# Reading a Minibinder Interface, One Side Chain at a Time

A phenylalanine sits on a loop of our target, between a glycine and a proline, just beyond a helix lined with nonpolar side chains. The target is a DUF2913 domain-containing protein from Yersiniaceae, possibly just one domain of it, and the binder is a 93-residue miniprotein. All structures and binding outcomes here are computed predictions, not measurements.

Target sequence: MMSHEQLSQRLHFYYCAIVAALMNERYGFPVPQVAKNQFLLRWLDNAQRNKSFQAELINEIRWLRRKMLTDGLAHDYLPMLKMIYRHGQSMMTPAPVVLL

Starting binder: MKIKLDLDVDTKRIGKDKKRVKADLIVTNLETGIKVTATQEKELIKGSSSNSFNSPINMSVSGGKDPKKAAKFFELSKPYIEAVLFMAIMSQN

This is the structural model for those sequences.
């Protein structure tokens, strides 16, 4: 069983890997070995099966993975990715919710 | 764009359960000659939940002939650089 901090770091690692892959597809930034497109899709698949994440977060990751597989990686997924990442981090942190 | 990444990661054991990891990164726009240099350093403690990422990233931009293009490339590069440095450093954990 992973701690909240370990889950947060793993989620952040997934986020970083996807960011690198999207920046490659959109602008041509090189993909480091850990974030290659083929590895990225496998990485997203592994993340959606991580049983330590809350079910709602897993569903959001699964939805994004499906959208990438259907629509391809050249689209601008960064806003959706950031929203999912922020939502996932808020689920793992006991900090107060910031209001308007 | 044609973009080159140069990444160097140095890991030094500094105690029984501690490592110091330093990552140095250069992103070069090969079409303009603009370079963004970034450095991040972090101590990693085995078994610790305090390995969260709060270390500052030191970044600079240089090269090219057009300061507006340099500023645009610097801003565009930030999310990529942050992501690559995190992955490079945390892969040493």
């Amino acid at each position: 069983m992973m701690s909240h901090e370990q889950l947060s770091q793993r989620l952040h690692f997934y986020y970083c890997a996807i960011v690198a892959a999207l920046m490659n597809e959109r602008y041509g930034f090189p993909v480091p070995q850990v974030a290659k497109n083929q590895f990225l899709l496998r990485w997203l698949d592994n993340a959606q099966r991580n049983k330590s994440f809350q079910a709602e977060l897993i569903n959001e990751i699964r939805w994004l993975r499906r959208k990438m597989l259907t629509d391809g990686l050249a689209h601008d997924y960064l806003p959706m990715l950031k929203m999912i990442y922020r939502h996932g981090q808020s689920m793992m942190t006991p900090a107060p919710v910031v209001l308007l | 764009m044609k973009i080159k990444l140069d990444l160097d990661v140095d890991t030094k054991r500094i105690g029984k359960d501690k490592k110091r990891v330093k990552a140095d990164l250069i992103v070069t726009n090969l079409e303009t000659g603009i370079k963004v240099t970034a450095t991040q350093e972090k101590e990693l403690i085995k078994g610790s939940s305090s390995n969260s990422f709060n270390s500052p990233i030191n970044m600079s931009v240089s090269g090219g002939k057009d300061p507006k293009k340099a500023a645009k490339f610097f801003e565009l590069s930030k999310p990529y650089i942050e992501a690559v440095l995190f992955m490079a450093i945390m892969s040493q954990n």

Each candidate makes one substitution in the reference, the best binder so far.

## 1. Position 90

Is Met90→Leu, in the binder's helix, deleterious to binding?

Result: No, it is predicted to be neutral. Methionine only grazes the target's Gln9 and Phe13, while leucine rests more fully against both. The closer fit brings no evident benefit, so Met90 stays.

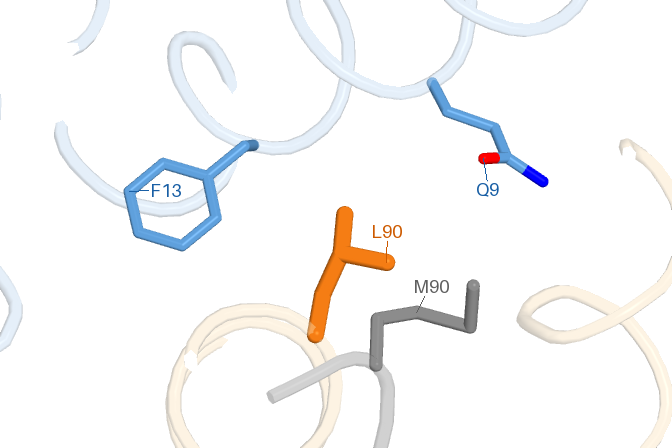
Met90→Leu beside target Gln9 and Phe13, with the old side chain gray, the new one orange and target residues blue. These views use one predicted model apiece and draw its polar contacts as dashes; only those that persist from model to model count as bonds in the text.

## 2. Position 49

Would Ser49→Leu, in a binder loop, hurt the grip on the target?

Result: No, modelled binding holds steady. Serine skims the target's Ser3, Glu5 and Gln9; leucine leans on Gln6 instead, and the binder's Met90 settles against Gln9. These polar neighbors probably offer a greasy side chain little reward. We keep serine.

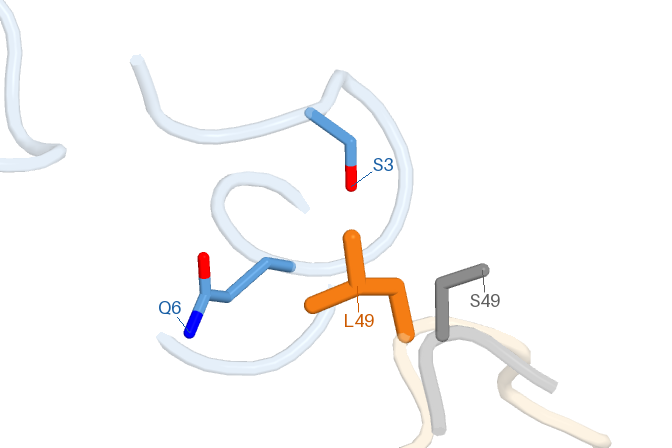
Ser49→Leu near target Ser3 and Gln6, with the old binder overlaid on the new pose.

## 3. Position 86

If you tried Phe86→Tyr in the binder's helix, what would you anticipate?

Result: An improvement in predicted binding. Both rings lie against the target's His12, Phe13 and Cys16, and the binder's Tyr80 now also reaches target Ala20. A hydroxyl may suit the partly polar surroundings of a histidine, but the contacts do not establish why it helps. This candidate becomes the reference.

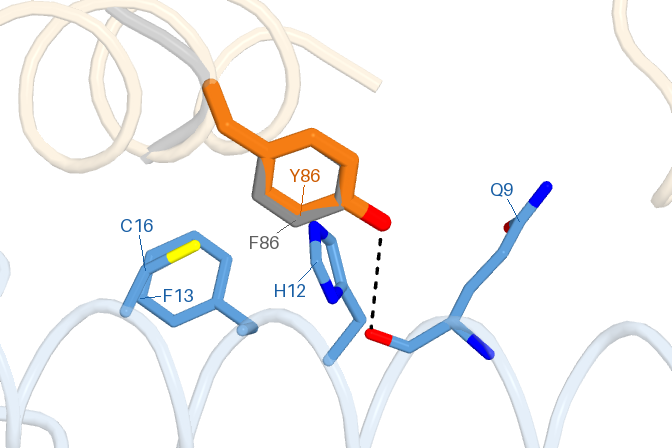
Phe86→Tyr with target Gln9, His12, Phe13 and Cys16, the old binder overlaid on the new pose.

## 4. Position 76

Should Leu76→Ser, in the same helix, bind worse than the reference?

Result: Yes, far worse, by prediction. Leucine nestles among the target's Met23, Tyr27 and Phe29; with serine, no reliable bound arrangement emerges. A small polar side chain presumably leaves that hydrophobic patch uncovered. Leu76 stays.

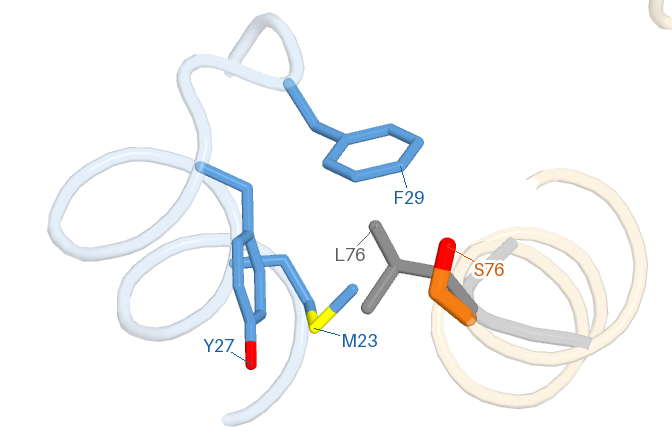
Leu76→Ser against target Met23, Tyr27 and Phe29, with the variant placed in the earlier pose.

## 5. Position 83

Does Ala83→Val, also helical, sacrifice binding strength?

Result: Yes, predicted strength falls. Alanine touches the target's Cys16 and Val19, and valine adds Ala20. However, the binder's Leu76 loses target Met23, and its Tyr80 loses Ala20. The extra bulk seems to prop the helices apart, so we keep alanine.

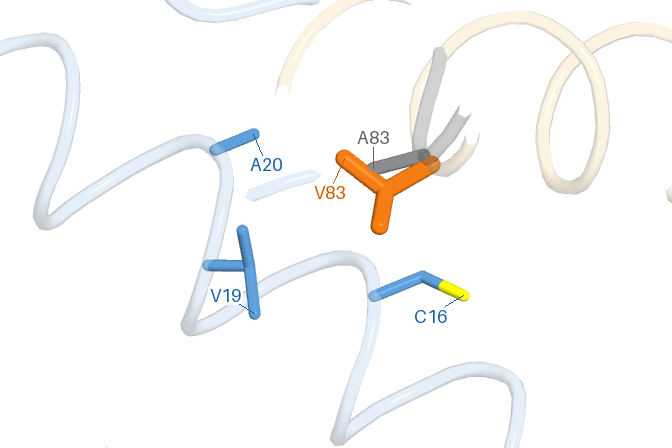
Ala83→Val with target Cys16, Val19 and Ala20, the old binder overlaid on the new pose.

## 6. Position 83

Is Ala83→Ile deleterious to binding?

Result: Yes, the predicted loss is large. Like valine, isoleucine reaches the target's Cys16, Val19 and Ala20 at the cost of the same Leu76 and Tyr80 contacts. Its additional carbon plausibly worsens the crowding, and it is set aside.

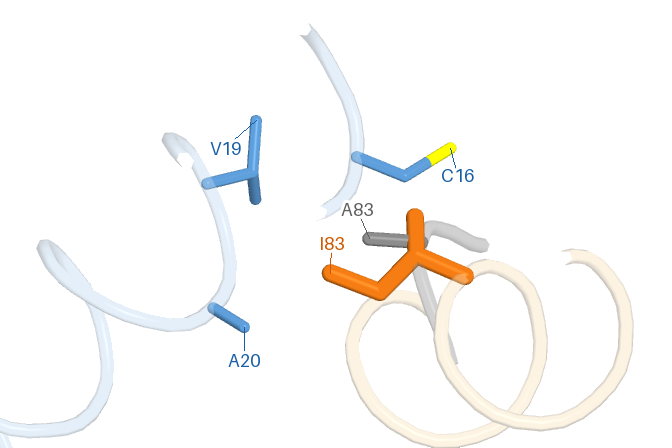
Ala83→Ile beside target Cys16, Val19 and Ala20.

## 7. Position 80

Would Tyr80→Thr, in the binder's helix, hurt its grip?

Result: Yes, it is expected to weaken binding severely. Tyrosine spans the target's Ala20, Met23, Phe29 and Pro30, and hydrogen-bonds to the Pro30 backbone. The threonine candidate cannot be placed with confidence. Its side chain also has a hydroxyl, but is probably too short to bridge helix and loop. Tyr80 stays.

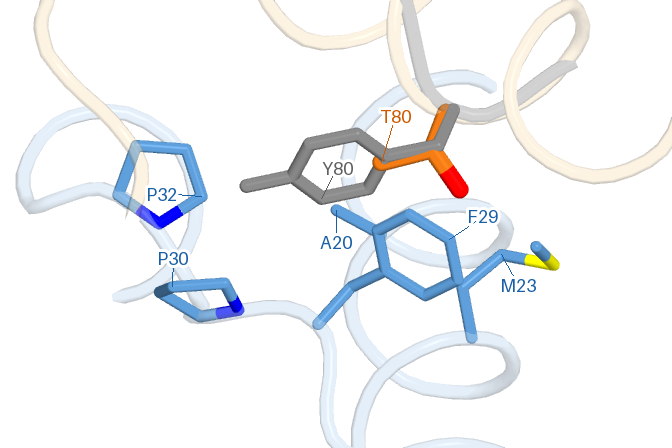
Tyr80→Thr with target Ala20, Met23, Phe29, Pro30 and Pro32, the variant placed in the earlier pose.

## 8. Position 83

What would you anticipate from Ala83→Leu?

Result: A steep decline in predicted binding. Alanine's snug fit against target Cys16 and Val19 gives way to an uncertain complex, and the candidate is dropped. Leucine is comfortable in helices, which suggests that size matters here beyond the beta-branching of valine and isoleucine.

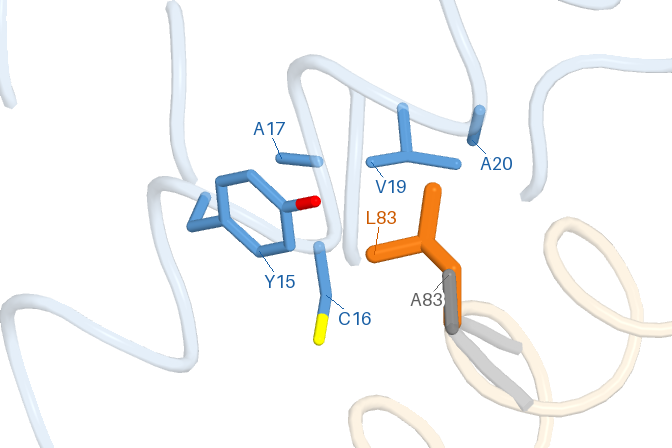
Ala83→Leu with target Tyr15, Cys16, Ala17, Val19 and Ala20, the variant placed in the earlier pose.

## 9. Position 73

Should Phe73→Leu, in the binder's helix, bind worse than the reference?

Result: Yes, it is predicted to bind much worse. Phe73 meets the target's Phe29, ring against ring, whereas leucine yields no dependable docking. Hydrophobicity alone seems insufficient; the ring's reach or flat face may matter. We keep Phe73.

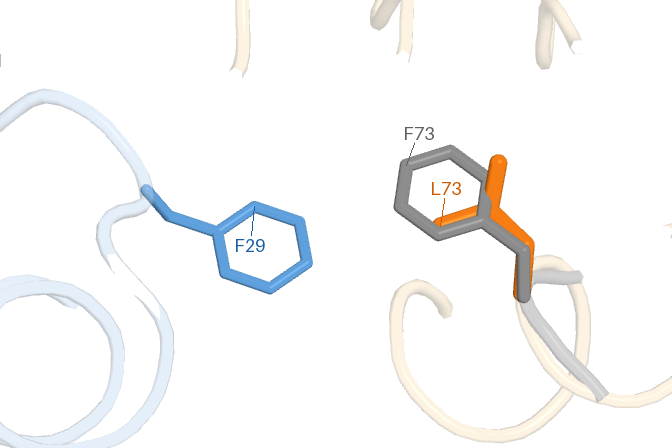
Phe73→Leu beside target Phe29, with the variant placed in the earlier pose.

## 10. Position 3

Does Ile3→Asp, in the binder's N-terminal loop, sacrifice binding strength?

Result: Yes, a great deal of predicted strength is lost. Isoleucine lies along the target's Gly28, Phe29 and Pro30; aspartate leaves the binding mode unresolved. A charge is probably costly against this uncharged stretch, and the reference stands.

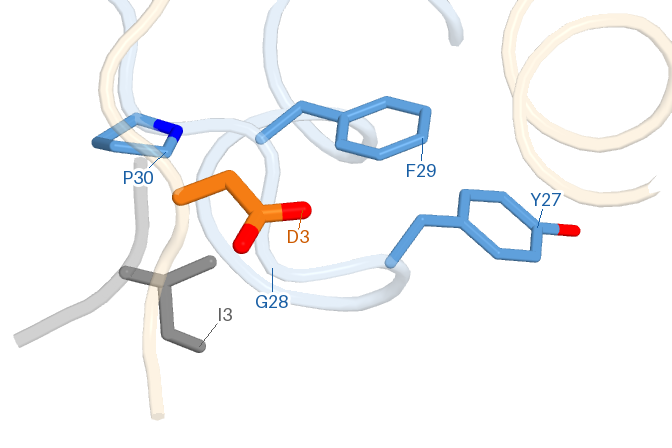
Ile3→Asp beside target Tyr27, Gly28, Phe29 and Pro30.

## 11. Position 83

Is Ala83→Met deleterious to binding?

Result: Yes, strongly so in the prediction, which finds no trustworthy complex. Methionine is flexible and unbranched, yet apparently still too large for the space alanine fills beside target Cys16 and Val19. Alanine stays.

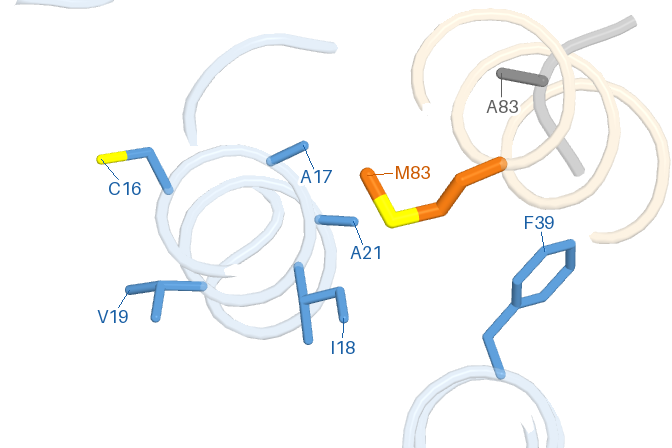
Ala83→Met with target Cys16, Ala17, Ile18, Val19, Ala21 and Phe39.

## 12. Position 91

Would Ser91→Val, near the end of the binder's helix, hurt its grip?

Result: Yes, modelled binding weakens sharply. Serine touches the target's Phe13, and with valine the partners find no convincing fit. Branching might crowd that ring or strain the helix, though the contacts leave the cause open. We keep serine.

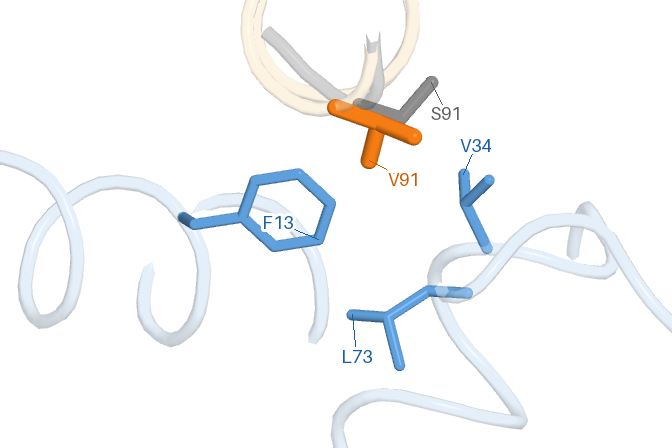
Ser91→Val with target Phe13, Val34 and Leu73, the variant placed in the earlier pose.

## 13. Position 80

What outcome would you anticipate for Tyr80→Trp?

Result: A large predicted decline, with the bound geometry left in doubt. Tryptophan is aromatic, but its wider ring probably fits poorly between target Met23 and Pro30, and it lacks tyrosine's hydroxyl for bonding to the Pro30 backbone. Tyr80 stays.

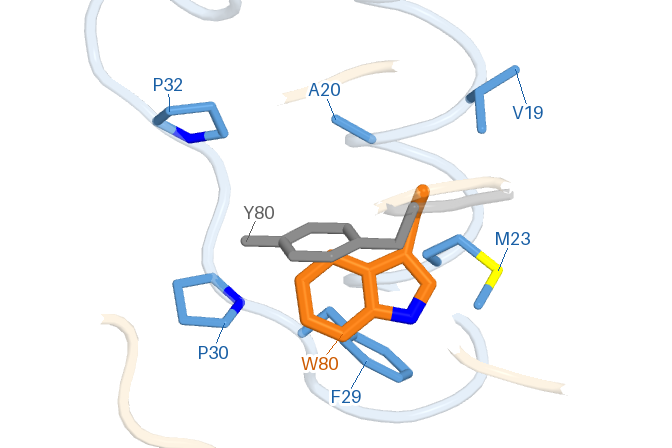
Tyr80→Trp with target Val19, Ala20, Met23, Phe29, Pro30 and Pro32, the variant placed in the earlier pose.

## 14. Position 3

Should Ile3→Thr bind worse than the reference?

Result: No, it is predicted to bind better. Isoleucine covers target Gly28, Phe29 and Pro30, while threonine only brushes Tyr27 and Gly28. The binder's Lys2 now lies against target Glu25, Tyr27 and Gly28. Meanwhile, binder Met1, Leu5 and Met87 lose target Tyr27, Pro30 and Ala35, respectively.

A small, neutral residue may let the terminus resettle without aspartate's charge penalty. This candidate becomes the reference.

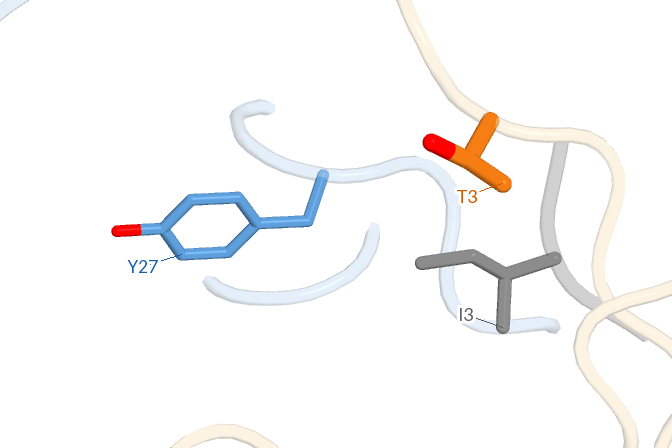
Ile3→Thr near target Tyr27, with the old binder overlaid on the new pose.

## 15. Position 80

Does Tyr80→Ile sacrifice binding strength?

Result: Yes, predicted strength drops drastically, and no clear placement is found. In the reference, tyrosine contacts target Ala20, Met23 and Phe29 and bonds to the Pro30 backbone. Isoleucine offers neither ring nor hydroxyl. With threonine and tryptophan also faring badly, shape and hydrogen bonding may be needed together. Tyrosine stays.

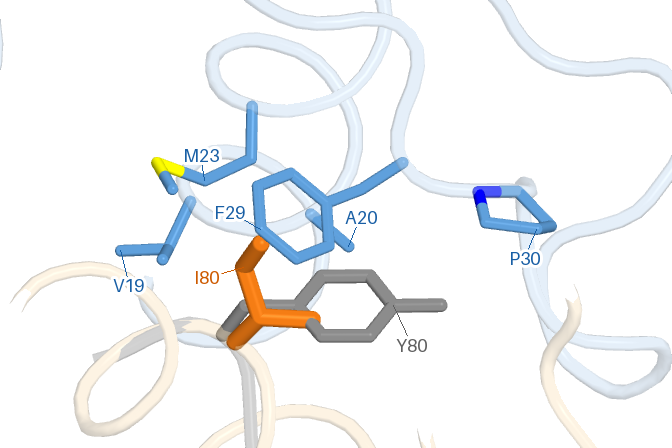
Tyr80→Ile with target Val19, Ala20, Met23, Phe29 and Pro30, the variant placed in the earlier pose.

## 16. Position 87

Is Met87→Leu, in the binder's helix, deleterious to binding?

Result: Yes, it is predicted to be highly deleterious. Methionine threads among the target's Phe13, Cys16, Ala17 and Val34, while leucine gives no credible complex. Shorter and branched, it probably cannot follow the same path. We keep Met87.

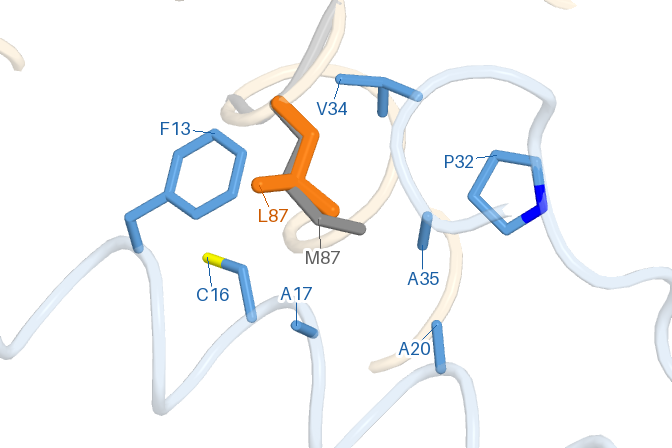
Met87→Leu with target Phe13, Cys16, Ala17, Ala20, Pro32, Val34 and Ala35, the variant placed in the earlier pose.

## What does this target want?

The best design is candidate 14, carrying Phe86→Tyr and Ile3→Thr. It has a confidently modelled interface and is predicted to bind far better than the start.

Final binder: MKTKLDLDVDTKRIGKDKKRVKADLIVTNLETGIKVTATQEKELIKGSSSNSFNSPINMSVSGGKDPKKAAKFFELSKPYIEAVLYMAIMSQN

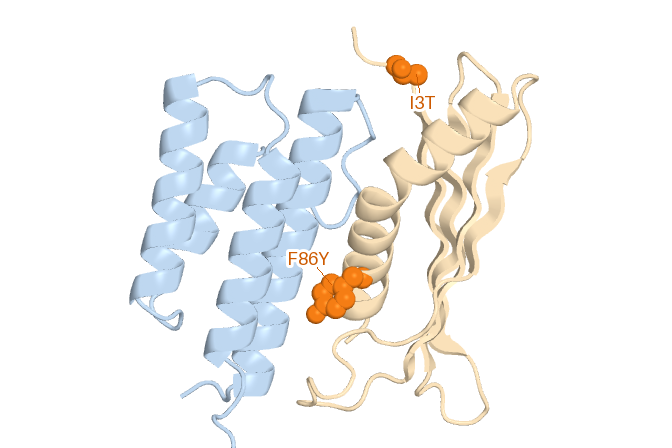
The whole final complex, with the target pale blue, the binder pale orange and the changed side chains as orange spheres.

The predictions favor a closely fitted, largely hydrophobic binder helix. Around the target's Phe29, they favor an aromatic ring at binder position 73, a nonpolar leucine at 76, and tyrosine at 80, which also bonds to the target's Pro30 backbone. Along the target's helix, they favor tiny alanine at 83, tyrosine at 86 beside His12, slender methionine at 87 and small serine at 91.

At the edge, neutral threonine is preferred at binder position 3, with neighboring Lys2 hydrogen-bonding to the target's Glu25 backbone in the final model. Leucine at 49 or 90 brings no predicted gain. The changes to avoid are added bulk at 83, charged aspartate at 3, branched replacements at 87 and 91, and shrinking or reshaping the side chains that surround Phe29 from the binder's helix.